# A nanobody against a KTSC domain-containing protein

The surface that concerned us lay on a KTSC domain-containing protein from Paenibacillus. It ran across several strands and their adjoining loops, and took in a little helix as well.

Our target sequence was: MTIIPIISRQIAFAKFESQTGEFSVYYHTGKVENYTGFNLEDIQALWDSANRYDTLMRLTESRRLPQTTPT

Our starting nanobody was: QVQLVESGGGLVQAGGSLRLSCAVSGRTSSNAIYGWFRQAPGKEREFVATIFKSRGSKLYADSVKGRFTISRDTAKNMVFLQMNSLKIEDTALYYCAVLNINYDDSSGDLSYKYYWGQGTQVTVSS

Modelled complex:
């Protein structure tokens, strides 16, 4: 398990579980968004990014899946 | 319990410099994130800079990149914000903060909490 500081207006940090490829985004509001299919290369890119919020948005955009029960 | 005490605020002319200090007392986790936030009158509090305890990596808001530097003295448990080339829009109440992040292996829960200082006023005049 790895914690990645994001620290933007909306997002506090992310969590990555390398064993499962699960990636969770923790918002200042308490909202949590979960993604799958992340790998260590993605985490390294995020970590090295000059703008982690922008990089996070690009990485998660390609992994957004249709919600079965959107609200 | 984590306690934070800021100092170093004041009145400065545009183009000038200030250094803010934050004394941190109490225990923080290995995943703690230290930071500076600010709030101008009539605006929401905004992120300024952070430094990650475990790696020492730093993040800055776009509005302060190249002008502000966050640093930490681990021996003294202090966090600093060096502010250069100050602008009128940098006027705000500046808060030191710690985001303490704990993982509970027994429950699988991840908990996190912000701790805040009282703030130190920075006023930039033309």
């Amino acid at each position: 398990m790895t914690i990645i500081p994001i620290i933007s207006r909306q997002i506090a940090f992310a969590k990555f579980e390398s064993q499962t490829g699960e990636f969770s985004v923790y918002y200042h509001t308490g909202k949590v968004e979960n993604y799958t299919g992340f790998n260590l290369e993605d985490i390294q890119a995020l970590w090295d990014s000059a703008n982690r919020y922008d990089t996070l948005m690009r990485l998660t955009e390609s992994r957004r899946l249709p919600q079965t029960t959107p609200t | 319990q984590v306690q934070l005490v800021e100092s170093g605020g004041g009145l400065v002319q545009a183009g000038g410099s200030l250094r803010l200090s934050c004394a941190v007392s109490g225990r923080t986790s290995s995943n703690a994130i230290y930071g500076w936030f600010r709030q101008a009158p009539g605006k929401e509090r905004e992120f300024v800079a952070t430094i990650f305890k475990s790696r020492g990596s730093k993040l800055y808001a776009d509005s302060v990149k190249g002008r502000f530097t966050i640093s930490r003295d681990t021996a003294k448990n202090m966090v600093f914000l060096q502010m250069n080339s100050l602008k009128i829009e940098d006027t705000a109440l500046y808060y030191c903060a710690v985001l303490n992040i704990n993982y509970d292996d027994s429950s699988g829960d991840l908990s996190y909490k912000y701790y805040w200082g009282q703030g130190t006023q920075v006023t930039v005049s033309s």

Both the structures and the shifts in binding were computed by a model, not measured. A script chose each round's changes and applied them to the best design so far, the working design. Residues were numbered sequentially along each chain, not by an antibody scheme, and every change was made in the nanobody.

## 1. Position 112

We began in CDR3, the third binding loop, with Tyr112 to Phe. The starting nanobody had no reliable placement, so the tyrosine's contacts were unknown. Predicted affinity increased, and this became the working design. Phe112 packed against the target's Phe13, Tyr26 and His28. Losing the hydroxyl probably made the ring easier to bury among these aromatic side chains.

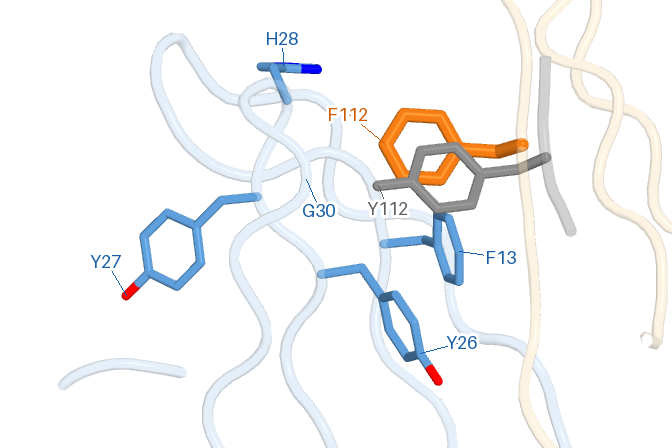
Tyr112 (gray) to Phe (orange), with target residues including Phe13, Tyr26 and His28 in blue. Only one of the repeated predictions is pictured each time, with dashes for its possible hydrogen bonds; some don't hold up in repeat predictions, and the text doesn't count them.

## 2. Positions 52 and 99

Next came Phe52 to Leu in CDR2 and Leu99 to Val in CDR3. Phe52 had rested on the target's Ile3, Pro5 and Trp47, while Leu99 grazed its Ala12 and Phe13. Computed binding went down sharply, and we kept neither change. The variant could not be placed reliably, perhaps because the smaller side chains left gaps.

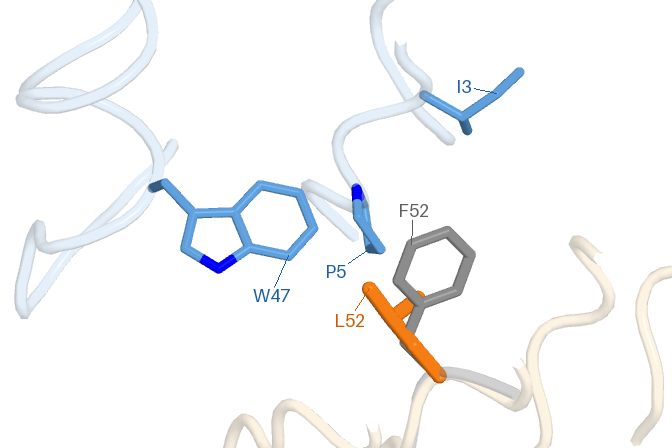
Phe52 to Leu, overlaid on the earlier pose beside target Ile3, Pro5 and Trp47.

## 3. Positions 31, 55, 101 and 109

This round spanned all three loops: Asn31 to Thr, Arg55 to Asp, Ile101 to Val and Asp109 to Pro. On the target, Asn31 had touched Ile3, Arg55 had touched Trp47, and Ile101 had covered Ile3 and Phe13. Asp109 had formed a salt bridge to the target's Lys15 and a hydrogen bond to its Tyr26.

The variant was predicted to bind far more weakly and was dropped. Its placement was uncertain, and lost packing, lost charge pairing or proline's rigidity could each have contributed.

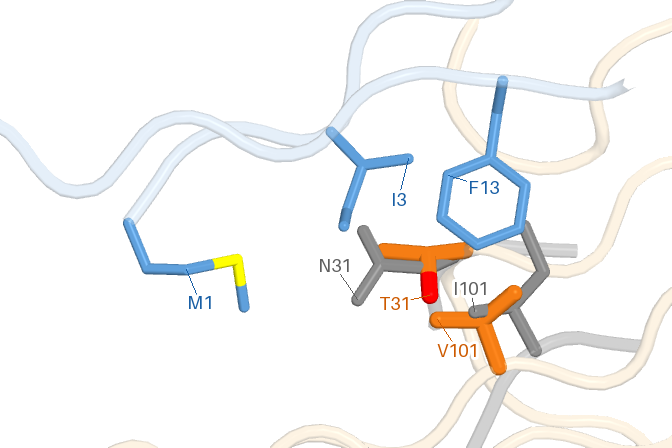
Ile101 to Val and Asn31 to Thr, with target Met1, Ile3 and Phe13.

## 4. Position 105

Asp105 to Tyr altered a CDR3 residue with no consistent target contact. Predicted affinity stayed about level, and we kept the aspartate. The tyrosine found no steady partner either, which probably explained why such different chemistry mattered so little.

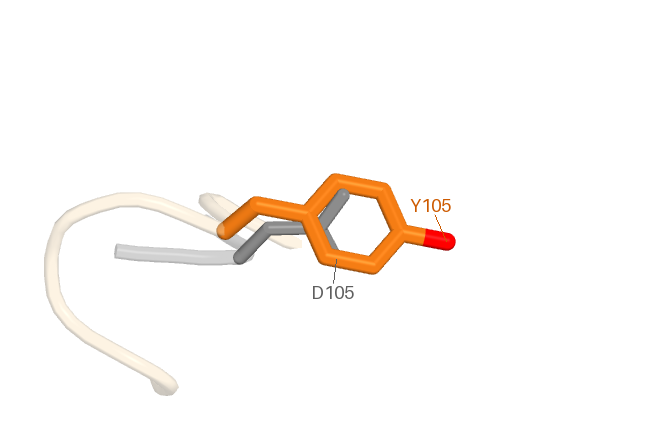
Asp105 to Tyr, with no target residue near enough to draw.

## 5. Position 110

Further along CDR3 came Leu110 to Gln. The leucine had nestled among the target's Met1, Ile3, Phe13, Lys15 and Tyr26. This change was predicted to destabilize the complex greatly, so leucine stayed. No dependable arrangement emerged, and glutamine's polar amide likely suited this largely oily patch poorly.

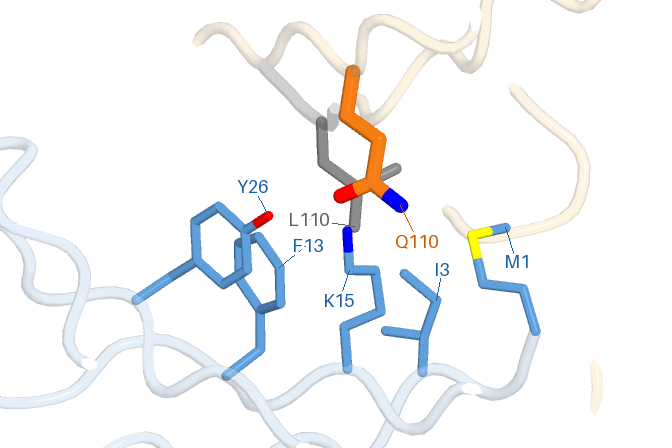
Leu110 to Gln, overlaid on the earlier pose beside target Met1, Ile3, Phe13, Lys15 and Tyr26.

## 6. Position 59

In CDR2, Leu59 to Lys replaced a side chain lying against the target's Pro5, Ile7 and Arg52. Predicted affinity decreased steeply, and the working design stood. The new contacts were unresolved, but a positive charge beside nonpolar residues and an arginine was plausibly costly.

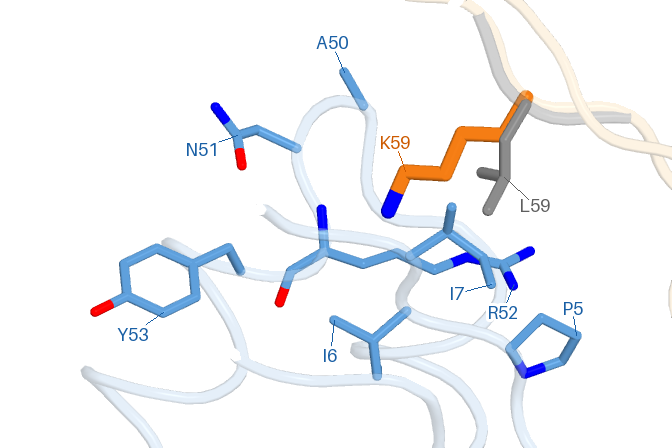
Leu59 to Lys, overlaid on the earlier pose near target residues including Pro5, Ile7 and Arg52.

## 7. Positions 31, 55, 59 and 109

Here we had Asn31 to Asp, Arg55 to Tyr, Leu59 to Met and Asp109 to Thr. Their target partners had been, respectively, Ile3; Trp47; Pro5, Ile7 and Arg52; and Lys15 and Tyr26. Computed binding went far down, and the set was discarded. Without a trustworthy structure, we could not trace the loss to any one change.

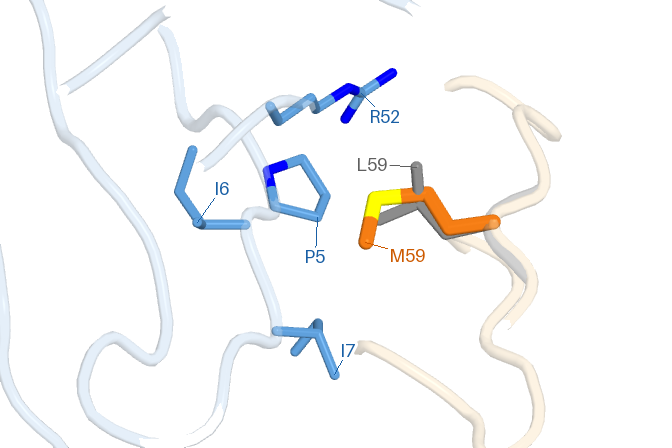
Leu59 to Met, overlaid on the earlier pose beside target Pro5, Ile6, Ile7 and Arg52.

## 8. Position 33

Ile33 to Met took us to CDR1, where the isoleucine had leaned on the target's Pro5 and Ile7. The result was a large decrease in predicted affinity, so Ile33 remained. The model could not settle on a binding arrangement. Both side chains were hydrophobic, which suggested that isoleucine's compact, branched shape mattered.

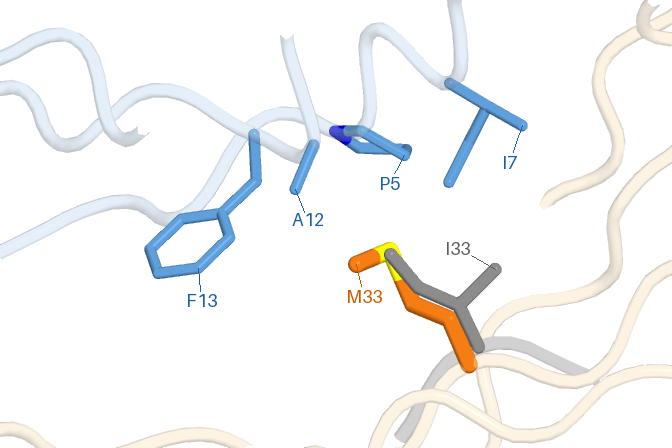
Ile33 to Met, with target Pro5, Ile7, Ala12 and Phe13.

## 9. Positions 34 and 55

Tyr34 to Phe in CDR1 arrived with Arg55 to Asn in CDR2. Tyr34 had made no lasting target contact, while Arg55 had lain against the target's Trp47. The pair was predicted to bind more tightly, and both changes entered the working design.

Phe34 still had no steady partner and Asn55 only brushed Trp47, but the nanobody's Ser57 gained a hydrogen bond to the target's Arg52. CDR2 may have shifted favorably, though neither change could be credited alone.

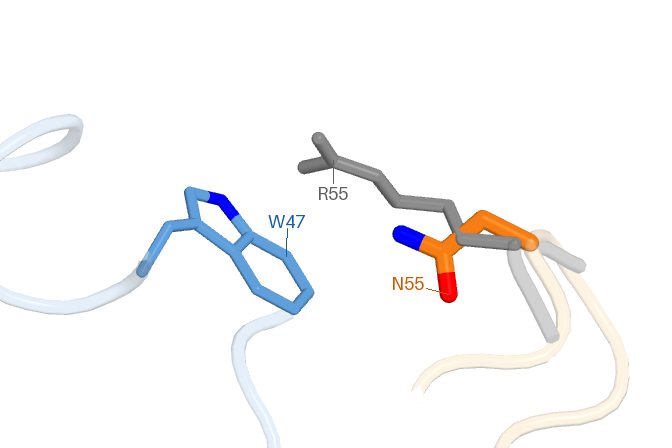
Arg55 to Asn, with target Trp47.

## 10. Position 111

Ser111 to Thr added a methyl group to a CDR3 residue that had no regular contact with the target. Computed binding dropped markedly, and we retained serine. The variant's placement was unclear, and contacts did not explain the loss. Branching near the backbone might have disturbed the neighboring Leu110 and Phe112.

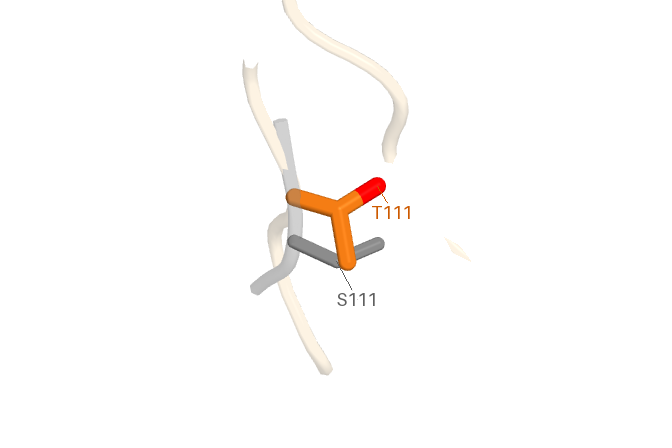
Ser111 to Thr, with no target residue within drawing distance.

## 11. Positions 54, 105, 109 and 114

This round combined Ser54 to Pro in CDR2 with Asp105 to Tyr, Asp109 to Ile and Tyr114 to Trp in CDR3. Tyr114 had packed against and hydrogen-bonded to the target's His28. The others, by now including Asp109, had no steady target partners. Together the changes were predicted to stabilize the complex, and all were carried forward.

Trp114 kept both interactions with His28 and also reached the target's Ile7, while the other new residues made no lasting contact. Elsewhere, Leu99 gained packing against the target's Phe13, and Leu110 lost touch with its Ile3 and Lys15. The larger ring may have helped by covering more nonpolar surface, but it was never tested alone.

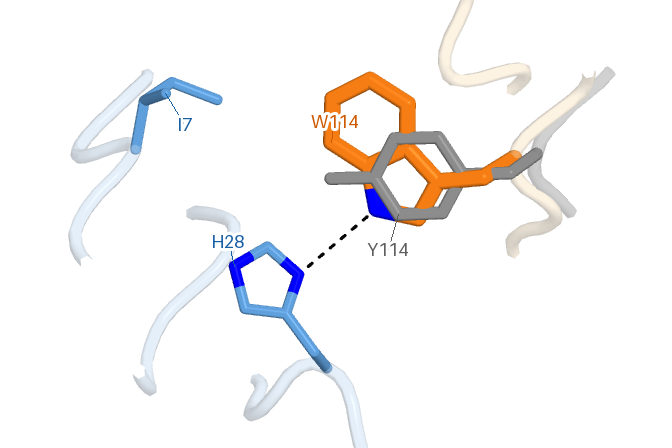
Tyr114 to Trp, with target Ile7 and His28.

## 12. Positions 52 and 101

Phe52 to Asn was paired with Ile101 to Phe. On the target, Phe52 had covered Ile3, Pro5 and Trp47, and Ile101 had met Ile3 and Phe13. Predicted affinity decreased greatly, and neither change survived. No credible pose emerged. Asparagine may have given up nonpolar packing, or the new ring may have crowded its neighbors.

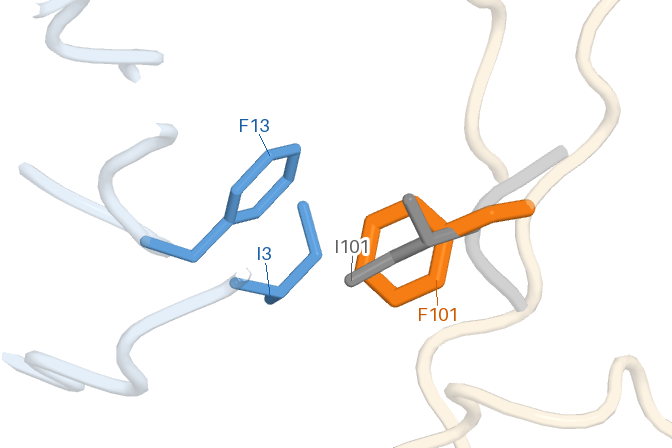
Ile101 to Phe, overlaid on the earlier pose beside target Ile3 and Phe13.

## 13. Positions 59 and 112

Then came Leu59 to Ile and Phe112 to Gly. Leu59 had contacted the target's Pro5, Ile7 and Arg52, and Phe112 its Phe13 and Tyr26. This design was predicted to bind much more weakly and was set aside. Its contacts could not be assigned. Removing an entire ring was a likely cause, though altered branching at 59 could also have hurt.

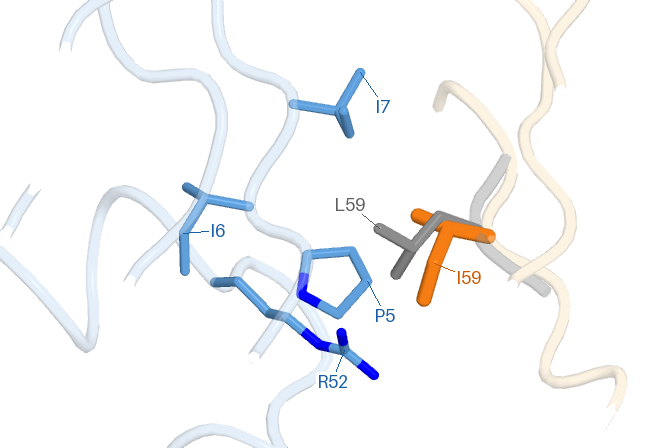
Leu59 to Ile, overlaid on the earlier pose beside target Pro5, Ile6, Ile7 and Arg52.

## 14. Positions 33, 59, 110 and 112

Four side chains grew: Ile33 to Phe, Leu59 to Phe, Leu110 to Trp and Phe112 to Tyr. The first two had shared the target's Pro5 and Ile7, and the other two its Phe13 and Tyr26. Computed binding went down heavily, leaving the working design unchanged. The variant lacked a convincing placement, possibly through crowding or the return of the hydroxyl removed in round 1.

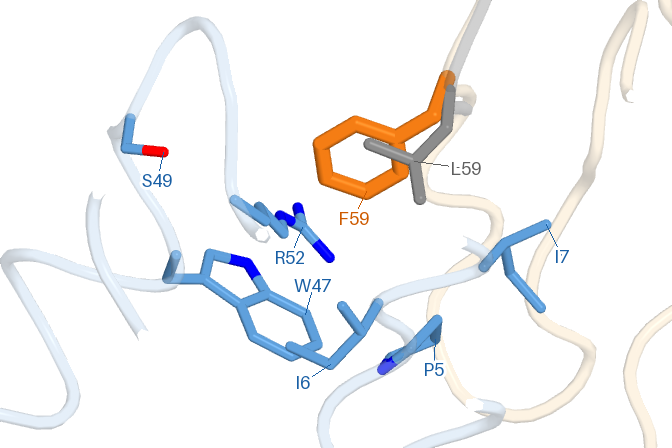
Leu59 to Phe, overlaid on the earlier pose near target residues including Pro5, Ile7 and Arg52.

## 15. Positions 54 and 101

Pro54 to Arg accompanied Ile101 to Val. The proline had no consistent target partner, whereas Ile101 had sat against the target's Ile3 and Phe13. A large decrease in predicted affinity followed, and both were dropped. The binding geometry was unresolved. Valine had also appeared in round 3, hinting that isoleucine's extra carbon mattered, but neither round isolated it.

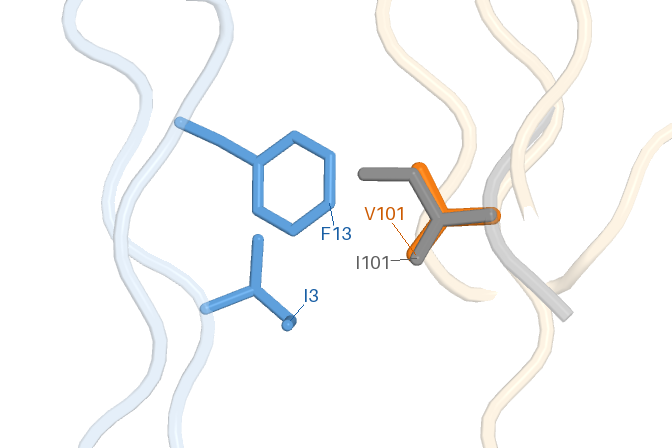
Ile101 to Val, overlaid on the earlier pose beside target Ile3 and Phe13.

## 16. Position 110

Leu110 to Ser replaced a side chain resting on the target's Phe13 and Tyr26. It was predicted to destabilize the complex severely, and we kept leucine. As with glutamine, the model found no firm placement. Two polar replacements of different lengths pointed toward a need for nonpolar packing here.

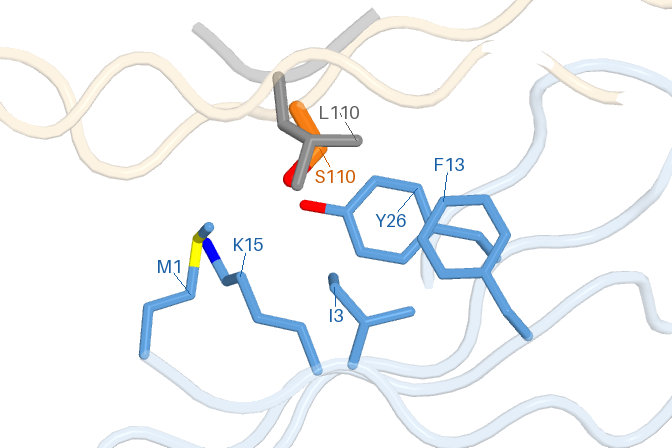
Leu110 to Ser, overlaid on the earlier pose near target residues including Phe13 and Tyr26.

## 17. Positions 33 and 52

Ile33 to Val and Phe52 to Trp shrank one side chain and enlarged another. Both had touched the target's Pro5, with Ile33 also meeting its Ile7, and Phe52 its Ile3 and Trp47. Predicted affinity fell a long way, so the pair was discarded. No reliable contacts emerged, and the trade in size may have spoiled a close fit around Pro5.

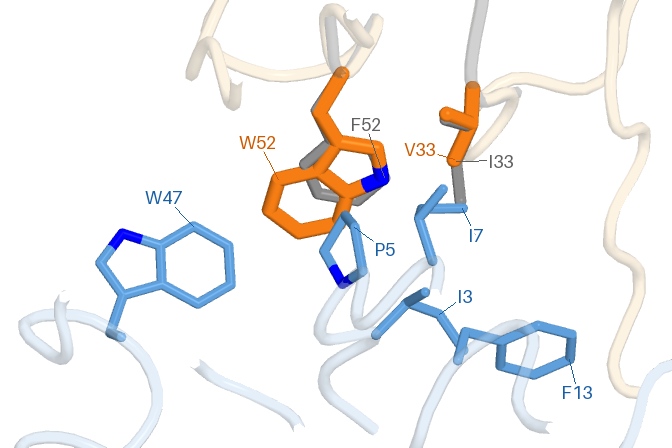
Phe52 to Trp and Ile33 to Val, overlaid on the earlier pose near target residues including Pro5, Ile7 and Trp47.

## 18. Positions 55, 99, 110 and 112

This set comprised Asn55 to Thr, Leu99 to Val, Leu110 to Gln and Phe112 to Tyr. Asn55 had skimmed the target's Trp47. The others had converged on its Phe13, with Leu110 and Phe112 also reaching its Tyr26. Computed binding went down substantially, and none was kept. The pose was uncertain, but rounds 1 and 5 made the added polar groups at 112 and 110 reasonable suspects.

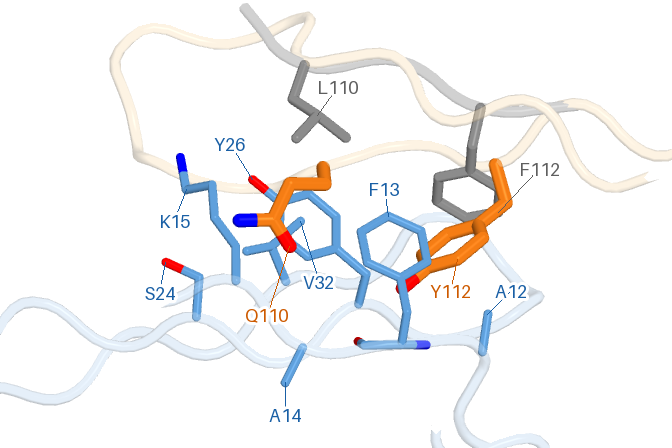
Phe112 to Tyr and Leu110 to Gln, overlaid on the earlier pose near target residues including Phe13, Lys15 and Tyr26.

## 19. Positions 52 and 59

Within CDR2, Phe52 to Ile joined Leu59 to Tyr. Phe52 had packed against the target's Ile3, Pro5 and Trp47, and Leu59 against its Pro5, Ile7 and Arg52. The variant was predicted to bind far more weakly and was not adopted. It could not be positioned with confidence, perhaps because one or both new shapes fitted poorly around Pro5.

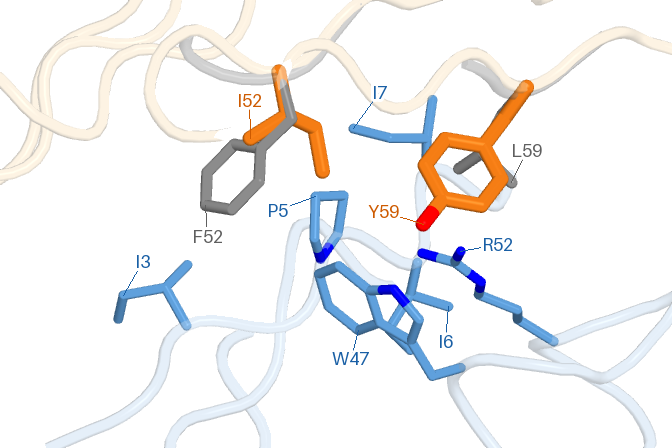
Leu59 to Tyr and Phe52 to Ile, overlaid on the earlier pose near target residues including Pro5, Trp47 and Arg52.

## What the predictions favored

The best design came from round 11. It carried Tyr34 to Phe, Ser54 to Pro, Arg55 to Asn, Asp105 to Tyr, Asp109 to Ile, Tyr112 to Phe and Tyr114 to Trp. It was predicted to bind far more tightly than the start, with moderate confidence in its modelled interface.

Its sequence was: QVQLVESGGGLVQAGGSLRLSCAVSGRTSSNAIFGWFRQAPGKEREFVATIFKPNGSKLYADSVKGRFTISRDTAKNMVFLQMNSLKIEDTALYYCAVLNINYDYSSGILSFKWYWGQGTQVTVSS

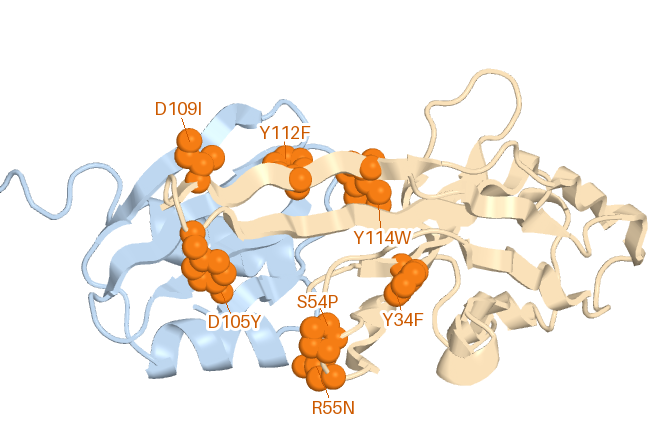
The whole final complex, with the target pale blue, the nanobody pale orange and side chains differing from the start as orange spheres.

The predictions favored a closely fitted, largely hydrophobic surface. Around the target's Ile3, Pro5, Ile7 and Trp47, that meant branched aliphatic side chains at nanobody positions 33 and 59 and a phenyl ring at 52, supported by Asn31, Thr50 and the framework's Phe47. Around the target's Phe13 and Tyr26, it meant aliphatic side chains at 99, 101 and 110, and a ring without a hydroxyl at 112. The nanobody's Tyr103 covered the target's Met1, while a large aromatic able to hydrogen-bond at 114 spanned its Ile7 and His28.

The evidence was clearest at 33, 59, 110 and 112, where changes were tested singly. The predictions argued against methionine at 33, lysine at 59, polar residues at 110 and tyrosine at 112. They also disfavored threonine at 111, even though the serine there made no steady contact. Less directly, the combined changes warned against shrinking or enlarging the central packing residues, whose shape appeared to matter alongside their hydrophobicity.